Antibody mutations against Bacillus SwrAA

The target was the swarming motility protein SwrAA, possibly a single domain of it: MGKKSSTIRKKIFEQLFQEMKKRDNSLHLSNVRVYKGVQFFCIYLANYTEIKHIDEICKIVIEDFFQYLLNNQKQNGMSLSDMKKTISAIQEITNVSSCEHLFDFSLSNLSLWAKLK

The starting antibody Fv, with each chain numbered sequentially: VH: EVQLVESGGDLVKPGGSLKLSCAASGFNFGQYSMSWVRQTPDKRLEWVATIIPGNAFDYYPDTVKGRFTISRDNAKNTLYLQMSSLKSEDTAMYYCTRLLDEGILFLGAMDYWGQGTSVTVSS VL: NIMMTQSPSSLAVSAGEKVTMNCKSSQSLLNSNLKKNFLAWYQQKPGQSPKLLIYWASTRASGVPDRFTGSGSGTDFTLTISSVQTEDLAVYYCHQQLSSYLNTFGGGTKLEIK

Predicted starting complex, target first:
């Protein structure tokens, strides 16, 4: 389908990011790197998805964003540590834990670690 | 070392058009928000435009909205400002600026400034 | 919509003296998540481009001498030079970017060295 107008994308970004800030009960957004990562997530949603409200965000959306970060790591400048913290923050803020089995960054998750190499 | 070099400033008549360029080097250009800031003859600084990474969004004050367009070519590490319907109050030194990367896309400071390119709008 | 007012518009001091200049915003510049005031200070020496001195109200940019101190919060901010050097002759600007649509600069404070 056609690309949303710049005005509409800006509005969607602002709405999503304000809602993320409201739901940040564990103060993830007090960390500057996570704050930047979550802004980037909301820009990603506004530009590359049809998502307009935080409650539409589930596992597949977050998985797609993580893959987007990995594929563009050279361009986005995020360390793997910053990516992990950002994804963890997104999962908690969006309450996507009701979408089971998203990301477990424990060392015992060998499947995930193999993908990150 | 970060370098920003503006070019394209000229003398133009009211109603004219002009395109400014800013050659960037020494940093990962595509990952930074970039801005244009102008300094008028009375030495006031006025923000003119901002573009965020990925060409996702561009922002303008009402004074230039609809007349100026910021754009970037990441393959060429070049920032642009297309100006049209120029007015005498657009006379200024135009600076290319990089937004601070230590945190926040929209809520930072401008940590590097070019040397500027001069635009004069006069009949 | 955020107005930035600097005072004084100009001042002259002798080398070695302490200098204080003020910047006031019409709205709080506090980001409630990061707990930072989104206020920056720039120095513009004669014939040069502006140079970032201070960001987040009190954080010195890389390479800025420690005689430059930013302080204040909310709506009232101060730039202090503890012992002015002759090379500090410049106009100093404050600047806010609290939201994506609003960038405003103060009118500047011109510092002269007697």
């Amino acid at each position: 389908m056609g690309k949303k107008s710049s005005t509409i994308r800006k509005k969607i970004f602002e709405q999503l990011f304000q809602e993320m800030k409201k739901r940040d009960n564990s103060l993830h957004l007090s960390n500057v790197r996570v704050y930047k990562g979550v802004q980037f997530f909301c820009i990603y949603l506004a530009n590359y998805t049809e998502i307009k409200h935080i409650d539409e965000i589930c596992k597949i959306v977050i998985e797609d964003f993580f893959q987007y970060l990995l594929n563009n790591q050279k361009q986005n400048g995020m360390s793997l540590s910053d990516m992990k913290k950002t994804i963890s923050a997104i999962q908690e803020i969006t309450n996507v834990s009701s979408c089971e089995h998203l990301f477990d960054f424990s060392l015992s998750n060998l499947s995930l670690w193999a993908k990150l190499k | 070392e970060v370098q920003l070099v503006e070019s394209g400033g000229d003398l133009v008549k009211p109603g004219g058009s002009l395109k400014l360029s800013c050659a960037a080097s020494g940093f990962n250009f595509g990952q930074y928000s970039m801005s244009w800031v102008r300094q008028t003859p009375d030495k006031r600084l006025e923000w003119v435009a901002t573009i965020i990474p990925g060409n996702a969004f561009d922002y303008y004050p009402d004074t230039v909205k609809g007349r100026f367009t910021i754009s970037r070519d990441n393959a060429k590490n070049t920032l642009y400002l297309q100006m049209s319907s120029l007015k005498s109050e657009d006379t200024a030194m135009y600076y290319c600026t990089r937004l601070l990367d230590e945190g926040i896309l929209f809520l930072g400071a401008m940590d590097y400034w070019g040397q500027g390119t001069s635009v004069t709008v006069s009949s | 919509n955020i107005m930035m007012t600097q005072s004084p518009s100009s001042l002259a001091v002798s080398a070695g003296e302490k200098v204080t200049m003020n910047c006031k915003s019409s709205q709080s510049l506090l980001n409630s998540n990061l707990k930072k005031n989104f206020l920056a200070w720039y120095q513009q020496k004669p014939g040069q481009s502006p140079k970032l001195l201070i960001y987040w109200a009190s954080t010195r940019a890389s390479g800025v001498p420690d005689r430059f101190t930013g302080s204040g919060s909310g709506t009232d901010f101060t730039l202090t030079i503890s012992s002015v050097q002759t090379e500090d002759l410049a106009v100093y600007y404050c600047h806010q970017q609290l939201s994506s649509y609003l960038n405003t600069f103060g009118g500047g404070t011109k510092l002269e060295i007697k």

All structures here were predicted, and the binding outcomes were computed from their interfaces rather than measured.

The first candidate combined heavy N28S, heavy F57Y and light L34F, and was predicted to diminish binding sharply. Heavy F57 had rested against target R9, K10, F13 and I43, and light L34 against target S30, V32 and Y35, while heavy N28 only grazed the target. Enlarging both hydrophobic residues may have crowded those sites, but no reliable complex emerged to check.

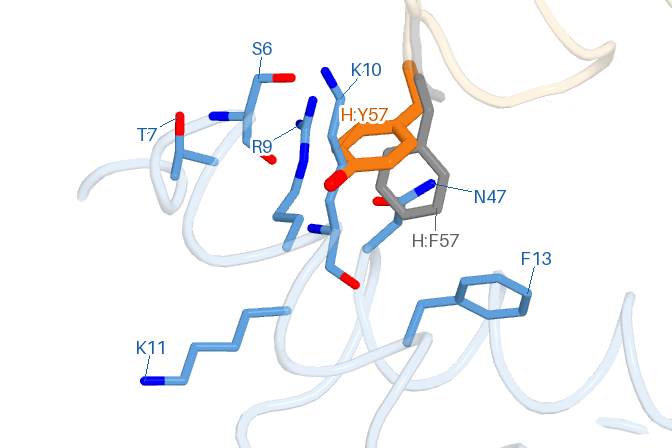
Heavy F57Y overlaid on the earlier pose near target R9, K10 and F13, with the old side chain gray, the new one orange and the target blue. Throughout, dashed lines are the polar contacts of just the one model drawn; only those that persist from model to model count as bonds in the text.

Heavy D58E, Y59Q, D101E and G103K together also caused a large drop in predicted binding, with no dependable pose. Originally, the heavy D58 backbone hydrogen-bonded to target K10, heavy Y59 lay against that lysine, and heavy D101 formed a salt bridge with target K36. A lysine at heavy 103 might repel nearby target K36, though any of these mutations could have been responsible.

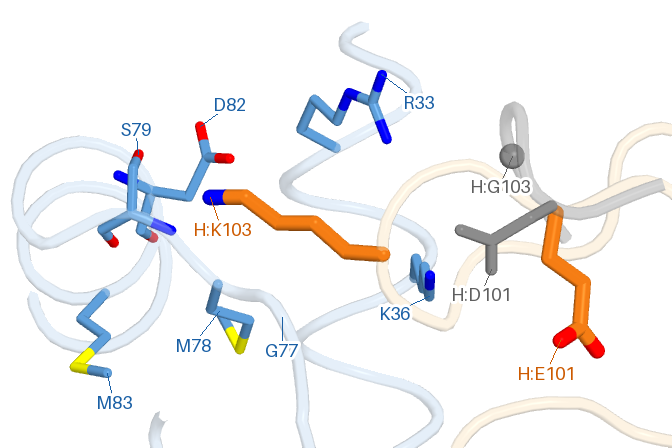
Heavy G103K and D101E overlaid on the earlier pose, near target R33 and K36.

Heavy L107E alone was predicted to boost binding and became the working design. The leucine had made no consistent contact, and the glutamate only brushed target Y35 and Q39. The benefit may have been indirect: heavy L105 now reached target F40, and heavy Q31 gained a backbone hydrogen bond with target Q75 and contact with target G77.

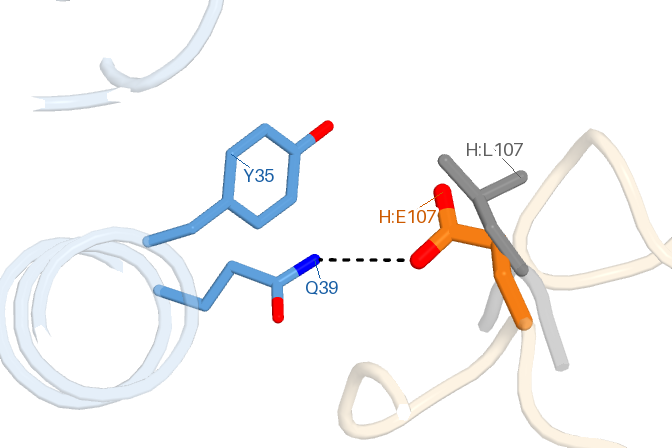
Heavy L107E beside target Y35 and Q39.

Predicted binding fell steeply with heavy F57M, heavy D101K and light L34M, which were dropped. Heavy D101 had been pairing with target R33 and K36, so a lysine plausibly turned attraction into repulsion. The methionines also changed the shape of both hydrophobic contacts. Without a trustworthy pose, these explanations could not be separated.

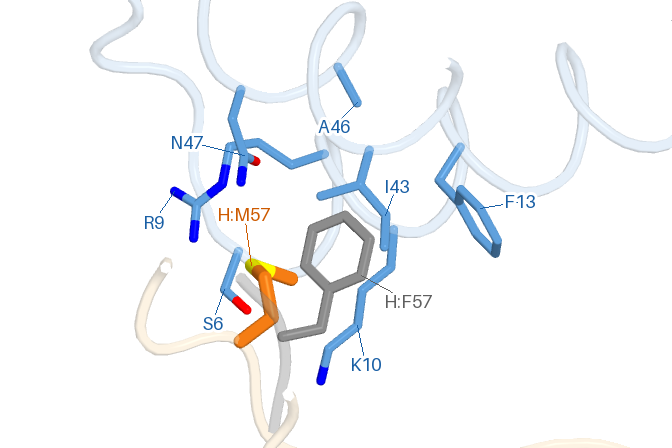
Heavy F57M overlaid on the earlier pose, among target R9, K10, F13 and I43.

The next candidate, heavy I104S and E107I with light N33S, was predicted to diminish binding. Heavy I104 had covered target Y35 and Q39, whereas serine scarcely reached target K36. Heavy I107 settled against target Y35 and K36, and light S33 kept the asparagine's neighbors. Lost bulk at heavy 104 may have mattered, as may the disappearance of heavy D101's salt bridge to target R33.

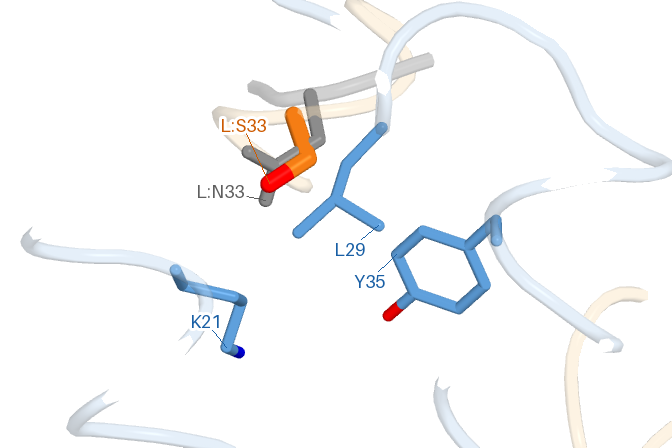
Light N33S with target K21, L29 and Y35.

Heavy A56F, L99H and I104Y were predicted to boost binding, and all were carried forward. Where alanine had hardly reached the target, heavy F56 nestled against target F40, I43, N47 and Y48, and its backbone hydrogen-bonded to target R9. Heavy 104 shifted from target Y35 and Q39 to F40 and I43, while heavy 99 stayed out of contact. The added rings probably covered this largely hydrophobic patch well enough to offset losses elsewhere, including the salt bridge to target R33.

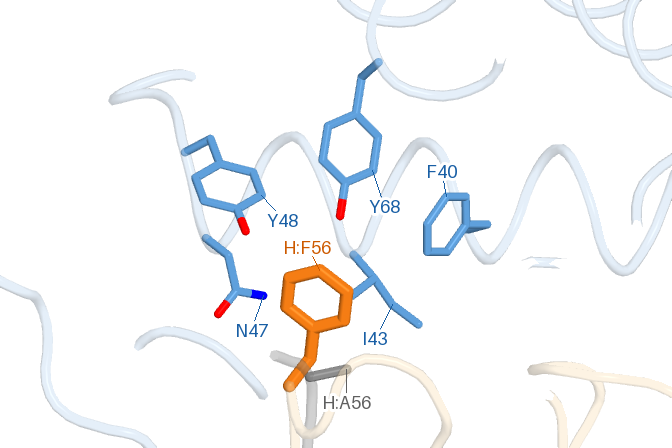
Heavy A56F among target F40, I43, N47 and Y48.

Combining heavy F56L, Y59W, G103D and L105R diminished predicted binding, so the working design stood. Heavy L56 lost target F40 and the backbone bond to target R9. Heavy R105 still touched target Q39, but gave up the leucine's backbone bond to it and its contacts with target Y35 and K36. Heavy W59 stayed on target K10, and heavy D103 found no partner. Thinner packing at heavy 56 and 105 was a plausible cause.

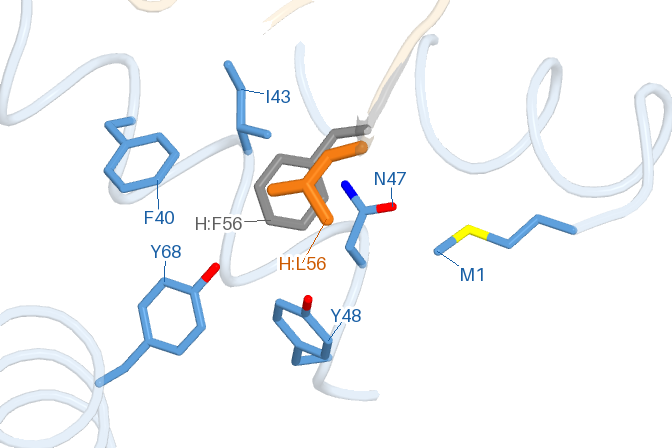
Heavy F56L near target F40, I43, N47 and Y48.

A large predicted loss came with heavy D101S plus light N33R, L34V and S100T. Light N33 and L34 had lain along target K21, L29, S30, V32 and Y35, while the other positions made little or no contact. Arginine near target K21 and a shorter side chain at light 34 could both have hurt, but the pose was too uncertain to tell.

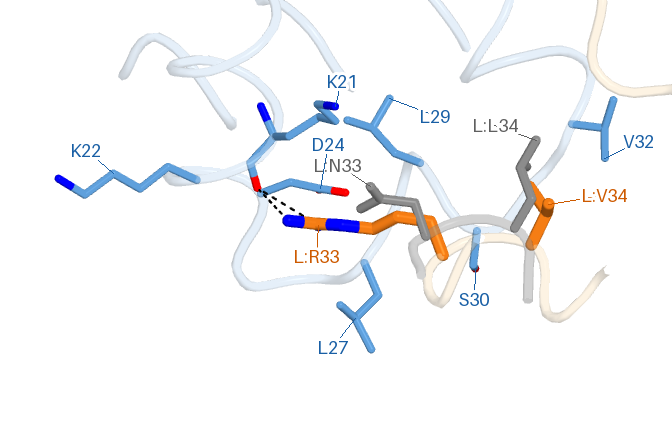
Light N33R and L34V near target K21, L29, S30 and V32.

Light L98N left predicted binding essentially unchanged and was not kept. Neither residue held any contact with the target, which probably explained the tolerance. Light Y101 gained contact with target F13 to no evident benefit.

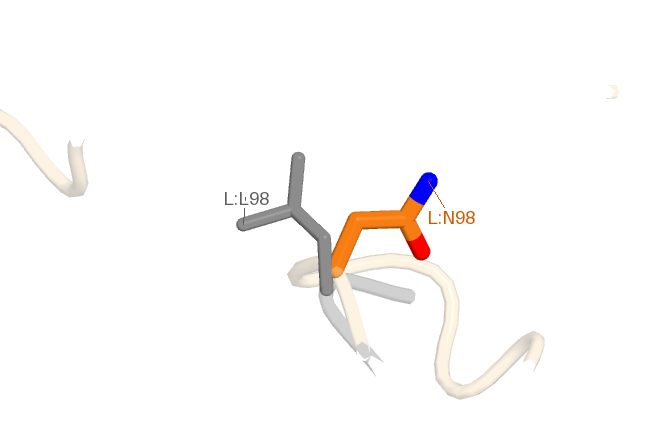
Light L98N, with no target residue close enough to draw.

Heavy N28T, L100T and F106L together with light N31D were predicted to boost binding, giving a new working design. Light D31 kept the asparagine's hydrogen bond to target Y35, packed against that ring, and added a salt bridge to target K21. Light N33 also gained a hydrogen bond to the target K21 backbone. None of the new heavy residues held a contact, and heavy 28 lost its bond to the target K74 backbone. The charge pair was the likeliest contributor, although it was not tested alone.

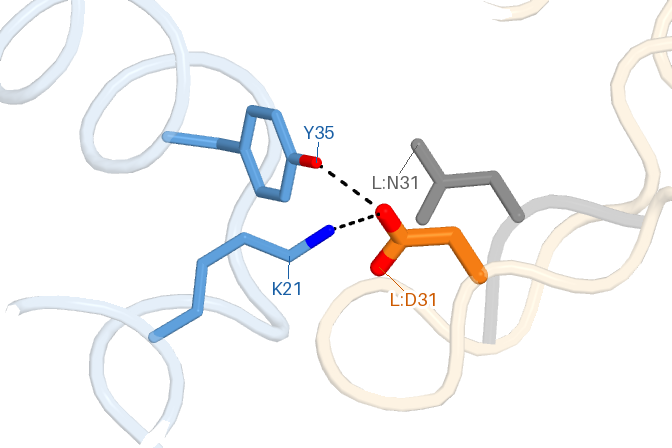
Light N31D with target K21 and Y35.

On its own, heavy Y59I was predicted to diminish binding greatly and was discarded. Isoleucine still touched target K10, but the neighboring heavy D58 lost its backbone hydrogen bond to that lysine. A flat ring may position this stretch of CDR-H2 in a way that a short, branched side chain cannot.

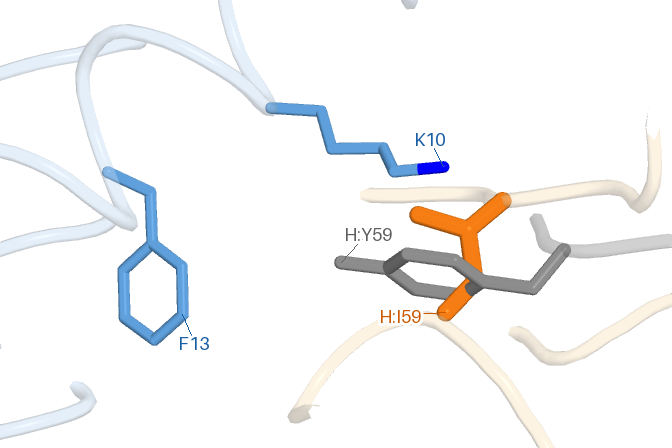
Heavy Y59I next to target K10 and F13.

Heavy E102R made little difference to predicted binding and was not adopted. The glutamate had only skimmed target V32. Arginine hydrogen-bonded to the target G77 backbone, and heavy D101 regained its salt bridge with target K36. The contacts did not explain why these gains brought no improvement.

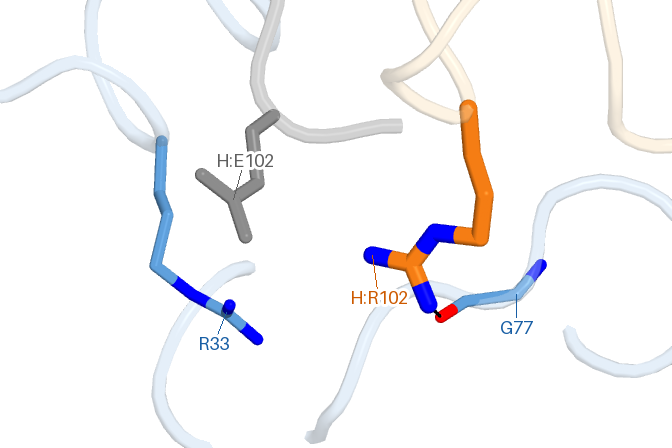
Heavy E102R near target R33 and G77, with the old binder overlaid on the new pose.

With heavy F57Q, G103N and Y104W, predicted binding diminished severely. Glutamine traded the phenylalanine's packing on target R9, K10, F13 and I43 for a hydrogen bond to target N47. Heavy W104 touched target K36 and F40 but left Y35 and Q39, and heavy 103 remained marginal. Losing the ring at heavy 57 looked most costly, since a polar amide is a poor substitute against nonpolar surface, but the tryptophan may have contributed.

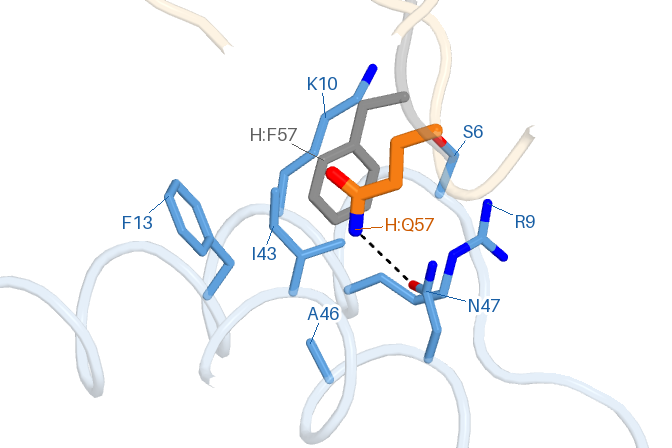
Heavy F57Q among target R9, K10, F13, I43 and N47.

Light N33M was enough by itself to produce a large predicted loss. Methionine kept contact with target K21 and L29 and reached D24, but could not donate the asparagine's hydrogen bond to the target K21 backbone. Light D31 also stopped packing on target Y35. The site seemed to need a compact amide more than extra hydrophobic reach.

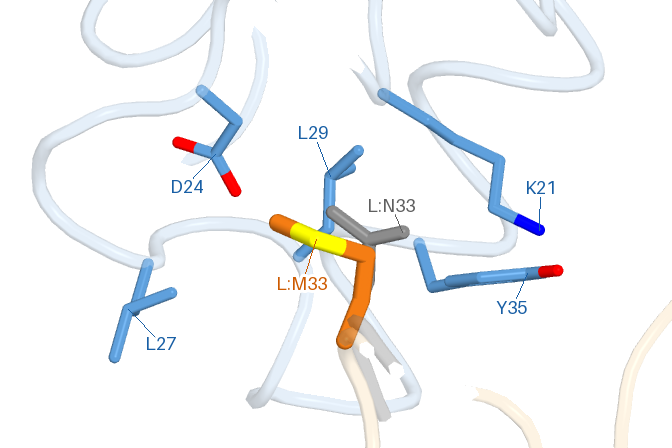
Light N33M beside target K21, D24, L29 and Y35.

Heavy G30V, N55D, T100I and Y104F left predicted binding about level, and the working design was retained. Heavy V30 picked up target Q75, while heavy 55 and 100 stayed clear of the target. Heavy F104 kept target K36 and exchanged Y35 and Q39 for F40 and I43. That suggested the tyrosine hydroxyl was dispensable, unless another mutation compensated.

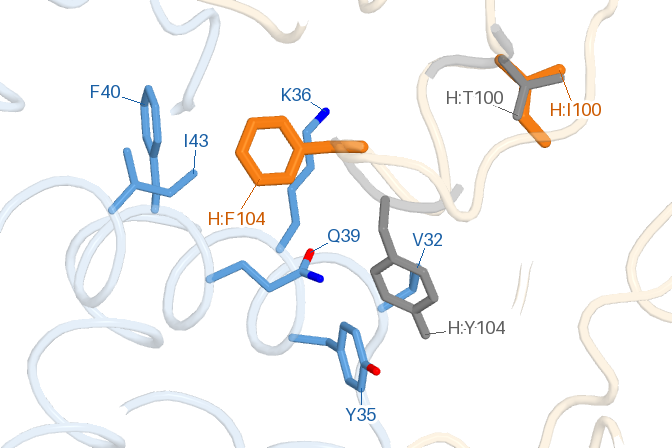
Heavy Y104F and T100I, with target Y35, K36, Q39, F40 and I43.

Heavy L105F with light D31Q and F38Y was predicted to diminish binding. Heavy F105 extended the leucine's contacts from target Q39 and F40 to K36 and I43, and made a backbone bond to Q39. Light Q31, however, lost both the salt bridge to target K21 and the hydrogen bond to target Y35, while light 38 remained peripheral. Those polar losses may have outweighed the extra packing.

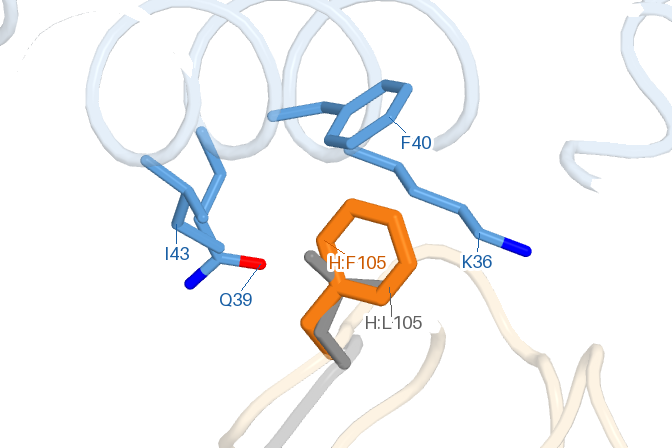
Heavy L105F against target K36, Q39, F40 and I43.

The best design overall therefore carried heavy N28T, A56F, L99H, L100T, I104Y, F106L and L107E, plus light N31D. It had a confidently modelled interface and was predicted to bind far better than the starting antibody.

Its sequence was: VH: EVQLVESGGDLVKPGGSLKLSCAASGFTFGQYSMSWVRQTPDKRLEWVATIIPGNFFDYYPDTVKGRFTISRDNAKNTLYLQMSSLKSEDTAMYYCTRHTDEGYLLEGAMDYWGQGTSVTVSS VL: NIMMTQSPSSLAVSAGEKVTMNCKSSQSLLDSNLKKNFLAWYQQKPGQSPKLLIYWASTRASGVPDRFTGSGSGTDFTLTISSVQTEDLAVYYCHQQLSSYLNTFGGGTKLEIK

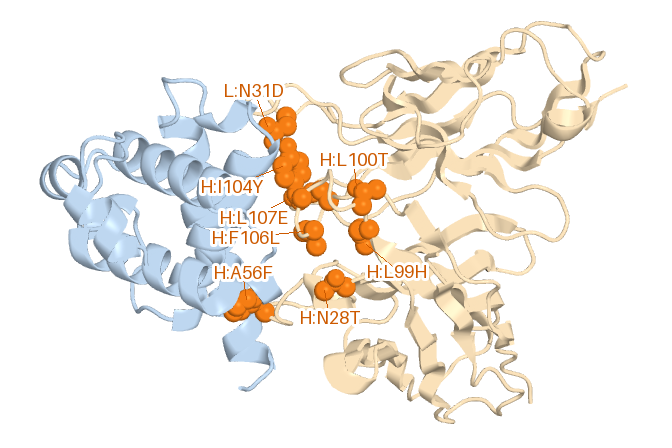
The final complex, with the target pale blue, the binder pale orange and side chains differing from the start as orange spheres.

For this target, the predictions favored aromatic side chains in CDR-H2: heavy F56 against target I43, N47 and Y48, heavy F57 against target R9, K10, F13 and I43, and heavy Y59 on target K10, beside the heavy D58 backbone bond. In CDR-H3, they favored tyrosine or phenylalanine at heavy 104 and leucine at heavy 105 over target Y35 to F40, with heavy E107, which ended up hydrogen-bonded to target Q39. On the light chain, they favored acidic D31 facing target K21 and Y35, the N33 amide at the target K21 backbone, and hydrophobic L34 against target S30, V32 and Y35.

The clearest mutations to avoid were heavy Y59I and light N33M, each predicted to be very costly alone. Every candidate altering heavy F57, heavy D101 or light L34 also fared much worse, though always alongside other mutations. Light 98 and heavy 102 tolerated the substitutions tried, and additional contacts did not reliably mean better predicted binding.